Side-chain swaps in a minibinder against a DinB family protein

The target is a bacterial DinB family protein.

Target sequence: MISSIHAFADYFEGIRKRTLNYIRAIPADRIDWSPRAGELTCGDLIRHLTAAETMFTGVVIEGKWKYVGHDANLALTLDAVIARLETSHADAMAKLRALNDAQLIEPRPSLKGPPAKAWRWLMALVEHEVHHRSQLAVYLALMGVEPPQIYGLGIEDIVALTTT

Starting binder: SREELMQIMFLLLQEFKQQFNRAEKYAKEYIKEERKEAKKSKNGGDGFEAGPITKELEKRLRKFLRRRKKEFLYLEEAFEEFLEEE

Structure prediction before any mutation:
Amino acid sequence: MISSIHAFADYFEGIRKRTLNYIRAIPADRIDWSPRAGELTCGDLIRHLTAAETMFTGVVIEGKWKYVGHDANLALTLDAVIARLETSHADAMAKLRALNDAQLIEPRPSLKGPPAKAWRWLMALVEHEVHHRSQLAVYLALMGVEPPQIYGLGIEDIVALTTT
Amino acid sequence: SREELMQIMFLLLQEFKQQFNRAEKYAKEYIKEERKEAKKSKNGGDGFEAGPITKELEKRLRKFLRRRKKEFLYLEEAFEEFLEEE
Repeated sequence: MISSIHAFADYFEGIRKRTLNYIRAIPADRIDWSPRAGELTCGDLIRHLTAAETMFTGVVIEGKWKYVGHDANLALTLDAVIARLETSHADAMAKLRALNDAQLIEPRPSLKGPPAKAWRWLMALVEHEVHHRSQLAVYLALMGVEPPQIYGLGIEDIVALTTT
Repeated sequence: SREELMQIMFLLLQEFKQQFNRAEKYAKEYIKEERKEAKKSKNGGDGFEAGPITKELEKRLRKFLRRRKKEFLYLEEAFEEFLEEE
């Protein structure tokens, strides 16, 4: 359960920084590569992460589901998809930080089924990004690029998170 | 807290499981597609053996999974040490 918007935004910054380590490891000339025909390319994944962040935060902020898509014409190059992701992220976090914490327990619509508390859609954003970051890790391995360490934490960092 | 540690552990376990499952899926799919293409050629149906591209991709996935397993075991030792202090 998430009870603080500012704590969530700080937590998600850590999630996003680790995701960017994977994204920046993509060879720029392989932005349109995918492991199989019909699967998302590297660029598609990044455009999808951008659209999904806007979508999940938009459900919390505006109470509406909107997915803008991940078509290649939204951003063509590795530099362009990163810049768009970073710009969209900054806007989404600024809008979230403008909410009050009481809104986290307010209902928001589901795509199918009963509404859920807003904080559940923020957890869905995290789970979705981790899911596609995991996909990108395997893409990197298939391209012969060693993916970054999965969590980026040392023992000292983990102990610090859990001692108080 | 202990609850926060367990949540971190569950999220990391899920991330490892997703990567293990996806790597296995691709390995199977590459072999399946190559076998299917071999059947279209007159020489390919019976006695199928994976070609060098599929073998290289499988090698990359195996190396990746070994590294991920080492990362998980290291983290597991750190968490066991912390939990024993409780």

All structures and binding outcomes here are computed predictions, not measurements.

Design 1. My prediction is that the binder swaps S1→G, Y26→I, R67→K and E71→A greatly weaken binding. No reliable complex emerges, so the cause is uncertain. Binder Y26 starts out against target P35, R36, V138 and L142, hydrogen-bonded to E39, and isoleucine has neither its reach nor its hydroxyl.

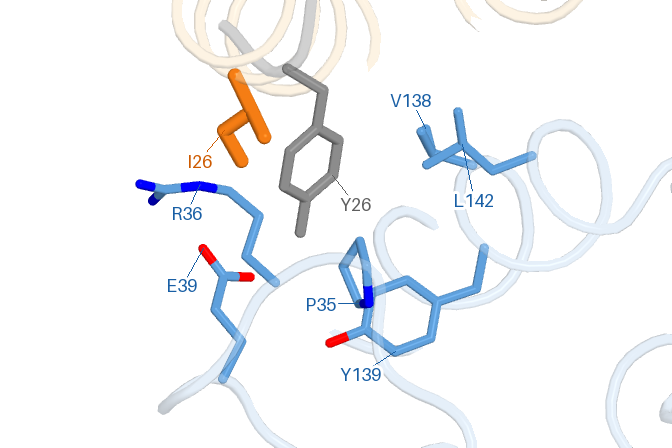
Y26→I on the earlier pose near target E39 and L142, with the old side chain gray, the new orange and target residues blue. Here and below, any dashes link polar atoms that lie close in one sampled model; the description keeps to bonds found in a majority of the models.

Design 2. Under E15→Q and Y74→L, predicted affinity goes down from the starting design's. Binder Q15 trades a salt bridge to target R133 for hydrogen bonds to R18 and R133. Binder residue 74 moves from target I155 to I158, and the pose shifts. Losing the negative charge beside these arginines may be the cost.

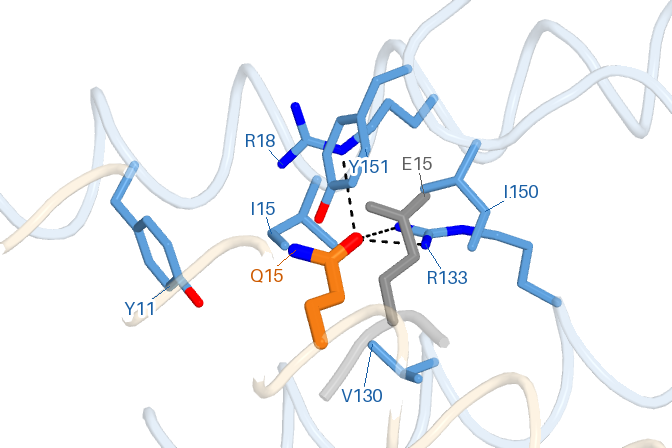
E15→Q on the new pose, near target R18, V130 and R133.

Design 3. With L5→V, E15→Y and F82→Y, the binder is expected to bind far less avidly. It cannot be placed with confidence. Tyrosine cannot replace the salt bridge to target R133, though the other swaps also alter residues that touch target T162.

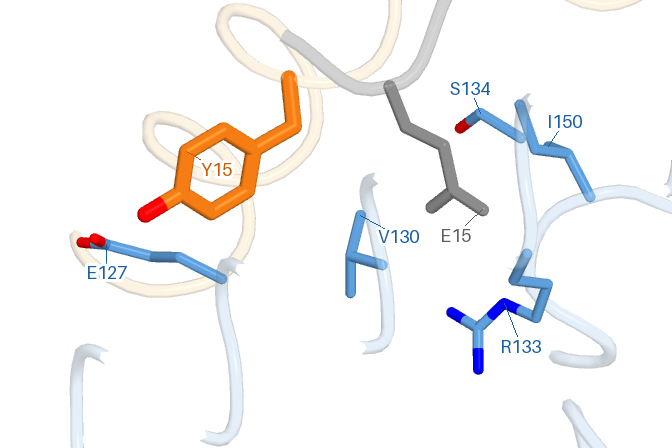
E15→Y on the earlier pose, near target V130 and R133.

Design 4. Predicted affinity for the E15→D, F79→M variant drops sharply, with no dependable structure to explain it. Aspartate keeps the charge but may be too short to pair with target R133 while resting on V130. The original binder F79 only grazes target I158.

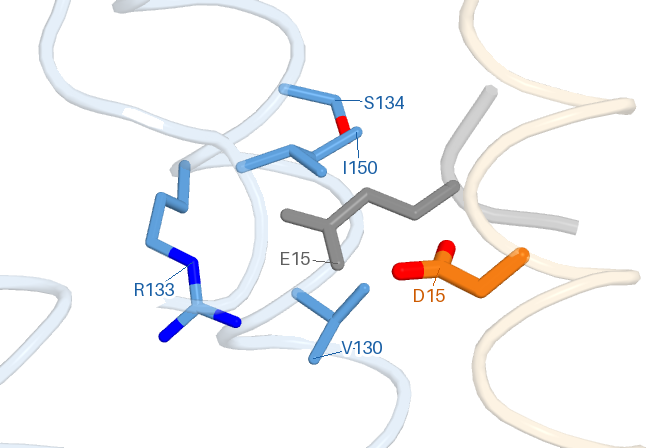
E15→D on the earlier pose, near target V130 and R133.

Design 5. The computed binding change for Y26→H, L57→I, F64→L and E71→R is a large decrease. The new contacts are unresolved. Smaller side chains at binder positions 26 and 64 may leave the nonpolar patch around target V138 poorly covered.

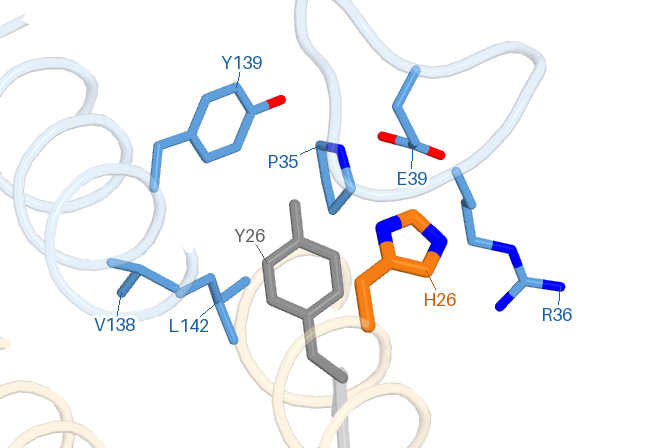
Y26→H near target E39, V138 and L142.

Design 6. The modelled interface after E15→Q and Y26→W is much less stable, and no clear pose forms. Q15 still allows one in design 2, which casts suspicion on tryptophan, bulkier than tyrosine and without its hydroxyl for target E39. The starting binder remains the best design so far.

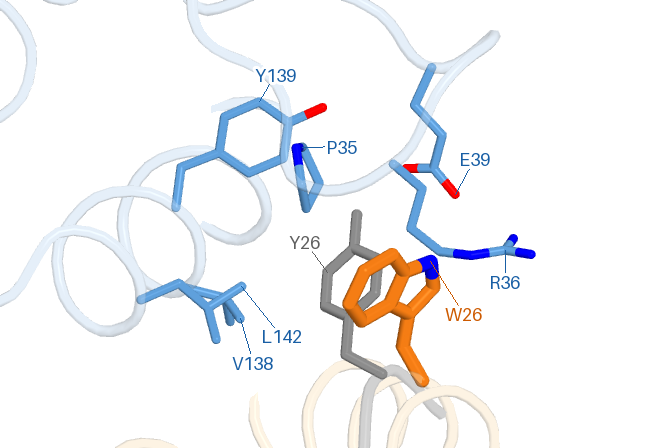
Y26→W on the earlier pose, near target R36, E39 and V138.

Design 7. My prediction is that L12→V, R22→F and E34→R strengthen binding. Where binder R22 lies against target Q135 and V138, F22 covers H131, S134 and Q135, a stretch of helix that may suit a flat ring. Binder residue 12 lets go of target Y151, binder F16 picks it up, and binder residue 34 still has no lasting contact. No swap is tested alone, and all three carry forward.

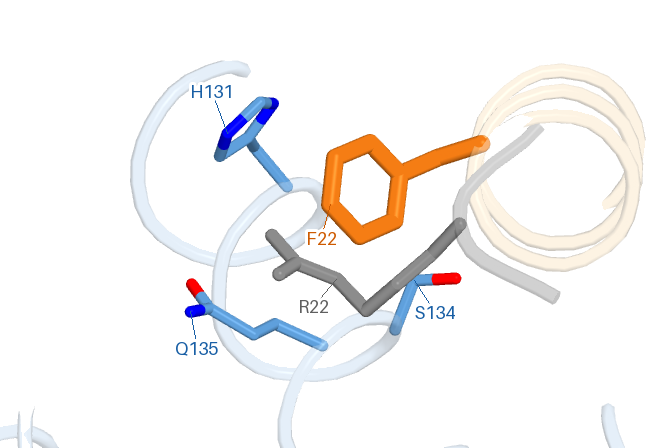
R22→F on the new pose, near target H131, S134 and Q135.

Design 8. Under F16→E, Q18→A, L61→A and F82→L, computed affinity falls far below design 7's. Binder residue 16 leaves target I150 and Y151 and, in a shifted pose, takes over binder E15's salt bridge to target R133. The other swapped residues lose their hold on target V130, L142 and T162. Relocating a salt bridge probably cannot repay so much lost packing.

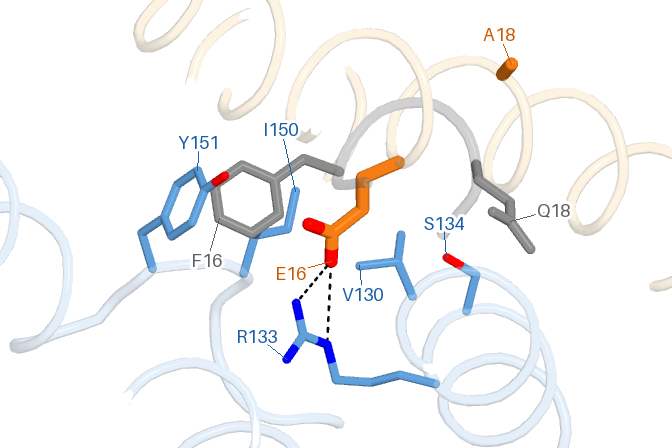
F16→E and Q18→A on the new pose, near target V130, R133 and I150.

Design 9. With Q18→L, Q19→I and F22→K, the binder is predicted to bind much less avidly. Its placement is too uncertain to assign blame. Nonpolar side chains cannot make the glutamines' hydrogen bonds to target R133 and the E127 backbone, and lysine gives up the ring beside target H131.

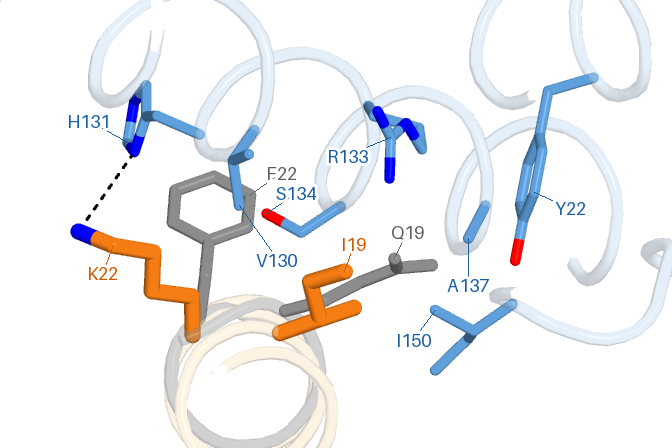
Q19→I and F22→K near target H131, R133 and S134.

Design 10. Predicted affinity for the F16→G, L61→Y, F64→Q variant goes down steeply. The pose shifts and binder G16 loses contact, though binder Y61 still meets target L142. Binder F64 spans target A137, V138, A141 and P147, whereas glutamine keeps only A141. Lost hydrophobic burial is the likely cause.

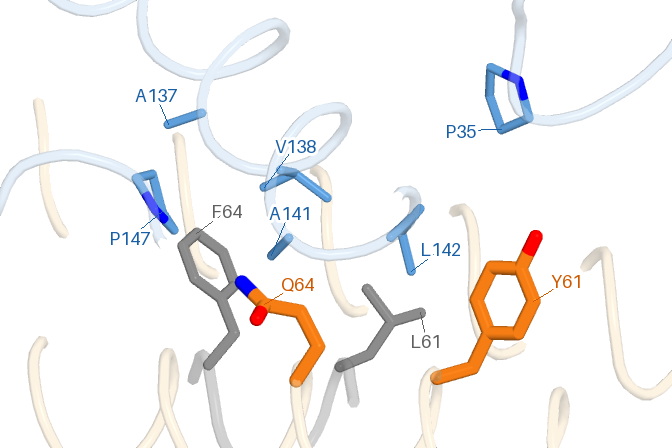
F64→Q and L61→Y near target A137, A141 and L142.

Design 11. For E15→P and E71→N, the computed change is a large loss of binding, without a trustworthy complex. Proline removes the charge that pairs with target R18 and R133 and may distort the helix. Asparagine may fall short of target Q149 through Y151, where binder E71 rests.

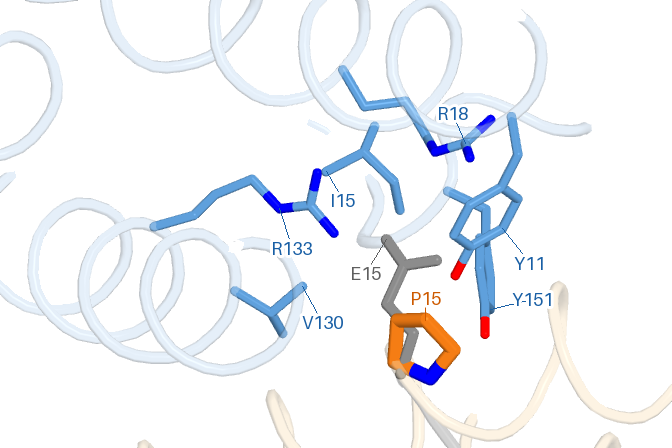
E15→P near target R18, V130 and R133.

Design 12. The interface after E33→W, F64→K, Y74→I and F82→L is predicted to be far less stable. There are no reliable new contacts to read. One suspect is binder K64, which would bring a charge onto nonpolar target A137, V138 and A141.

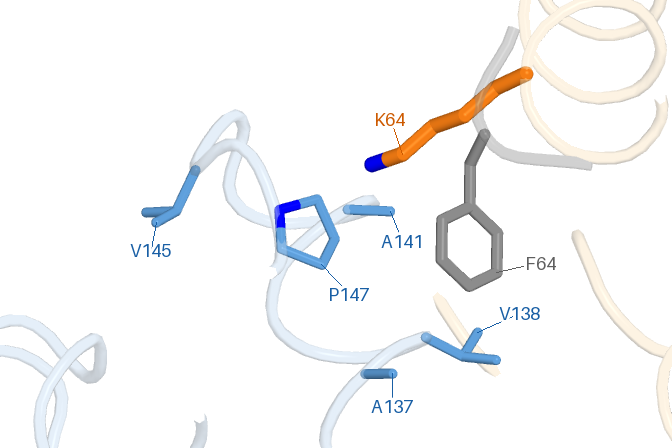
F64→K on the earlier pose, near target A137, V138 and A141.

Design 13. I expect R68→E and F72→L to strengthen binding. Binder L72 reaches target Y151, where phenylalanine has no steady contact. Yet binder E68 gives up arginine's hydrogen bonds to target Y22 and the P148 backbone and only brushes the surface, so the contacts explain the gain only in part. This becomes the best design so far.

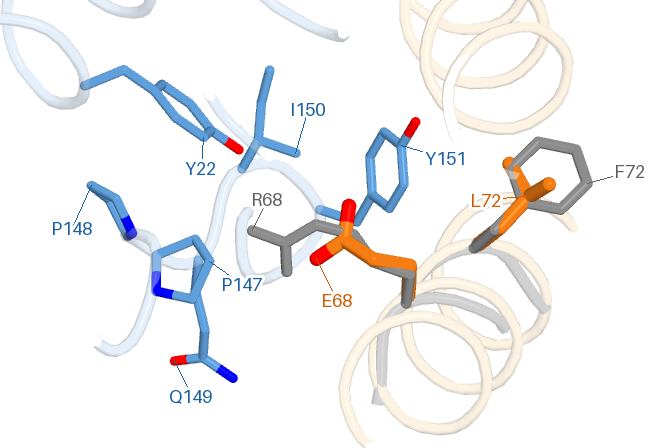
R68→E and F72→L near target Y22, P148 and Y151.

Design 14. Under L11→Y, V12→P, L61→H and F82→Y, modelled affinity drops heavily, and the binder finds no convincing position. Proline may break its first helix, and histidine is more polar than the leucine it replaces against target L142. These effects cannot be separated.

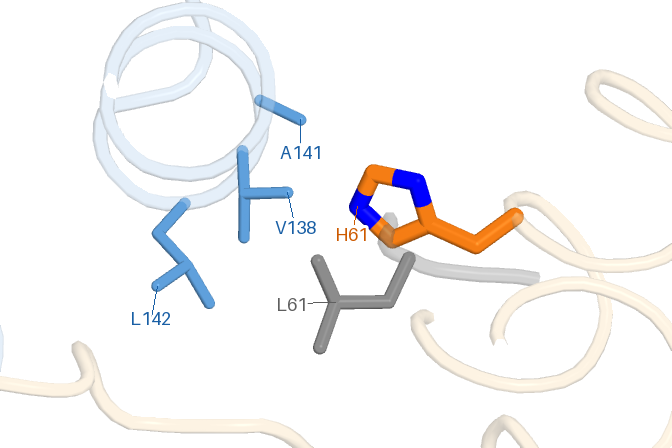
L61→H on the earlier pose, near target V138, A141 and L142.

Design 15. With E15→L, F22→Y, R60→W and E71→P, the binder is expected to hold the target far more weakly. No credible pose shows why. Leucine forfeits the salt bridges to target R18 and R133, and proline may kink the binder's second helix, so little can be said about the aromatic swaps.

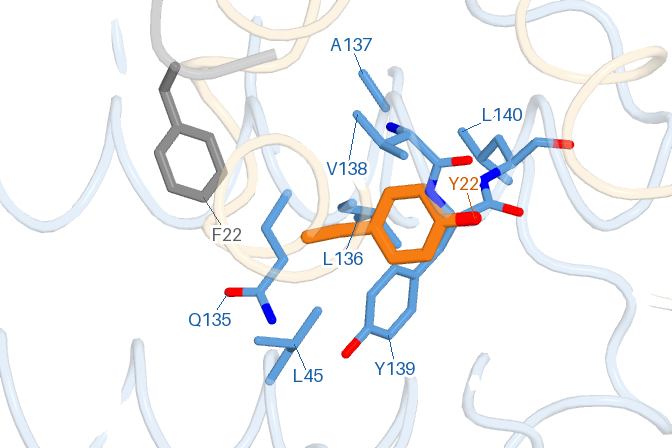
F22→Y on the earlier pose, near target Q135 and V138.

Design 16. Predicted affinity for the I8→F, R60→L variant is much lower. Binder residue 8 has no steady contact either way. Binder R60 lies along target A141 and G144 and hydrogen-bonds to the L142 backbone, while leucine merely skims A141. Binder L72 also loses target Y151. Arginine probably suits the exposed carbonyl at the end of this target helix.

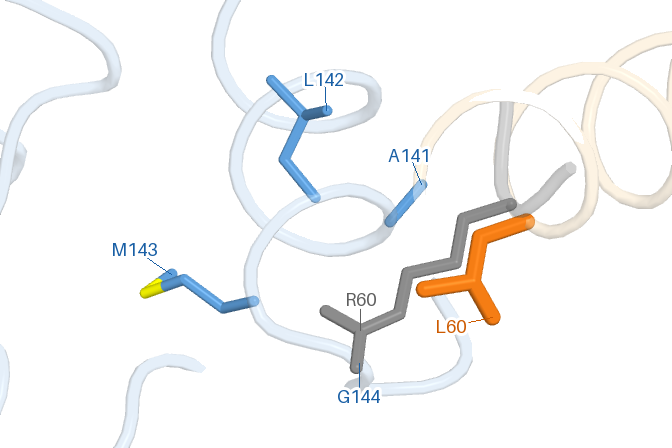
R60→L near target A141, L142 and G144.

Design 17. The computed binding change for L5→I, A23→Q, Y30→F and E77→A is an increase over design 13. Binder I5 settles against target L161 and T162, where leucine only grazes T162, and binder I8 now meets target Y11, I158 and L161. The longer Q23 lies on target S134 and V138. Binder F30 keeps target L142 and trades P35 for R36, while binder residue 77 remains out of steady contact. Broader packing may explain the gain, and all four swaps are kept.

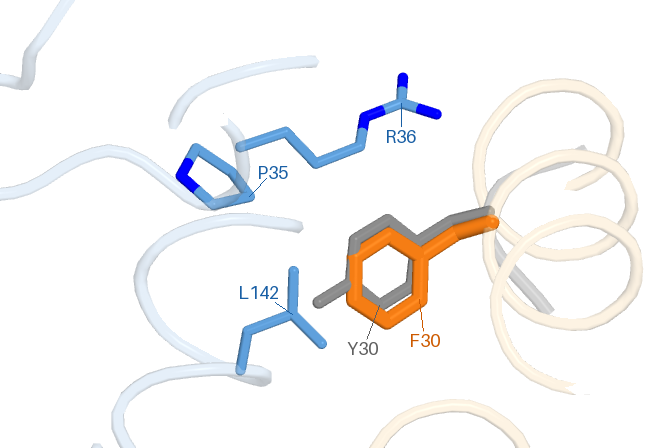
Y30→F near target P35, R36 and L142.

Design 18. The modelled interface after Q7→E, L11→Y, Q19→V and A78→K is much less stable. Binder E7 releases target M1 and I2, and binder residue 11 moves from target I2 and Y11 to M123 and E127. Binder V19 loses glutamine's hydrogen bonds to target Y22 and R133, while binder K78 keeps target I155. The losses apparently outweigh the new contacts.

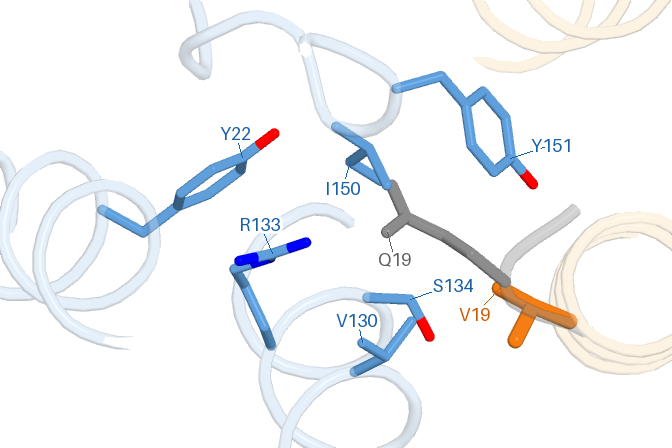
Q19→V near target Y22, R133 and S134.

Design 17 is the best overall, predicted to bind far better than the start. It carries L5→I, L12→V, R22→F, A23→Q, Y30→F, E34→R, R68→E, F72→L and E77→A.

Final binder: SREEIMQIMFLVLQEFKQQFNFQEKYAKEFIKERRKEAKKSKNGGDGFEAGPITKELEKRLRKFLRREKKELLYLEAAFEEFLEEE

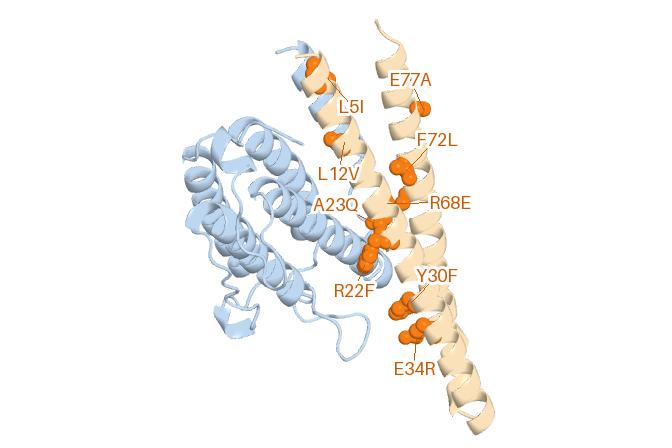
The final complex, with the target pale blue, the binder pale orange and side chains changed from the start as orange spheres.

Since the swaps come in groups, each positional preference is an inference. On the binder's first helix, the predictions favor glutamate at 15 for target R18 and R133, glutamine at 19 for target Y22 and R133, and tyrosine at 26 for target E39 and V138. They favor phenylalanine at 16 against target I150 and Y151, and at 22 along target H131, S134 and Q135. Isoleucines at 5 and 8 extend the packing to target L161, while glutamine at 23 reaches target V138.

On the second helix, the predictions favor arginine at 60 for the target L142 backbone, leucine at 61 and phenylalanine at 64 over the nonpolar patch from target A137 to L142, and leucine at 72 beside target Y151. They disfavor shortening or neutralizing binder E15, stripping hydrogen-bonding groups from positions 19, 26 or 60, replacing the rings at 16 or 64 with small or polar side chains, and putting proline in either helix.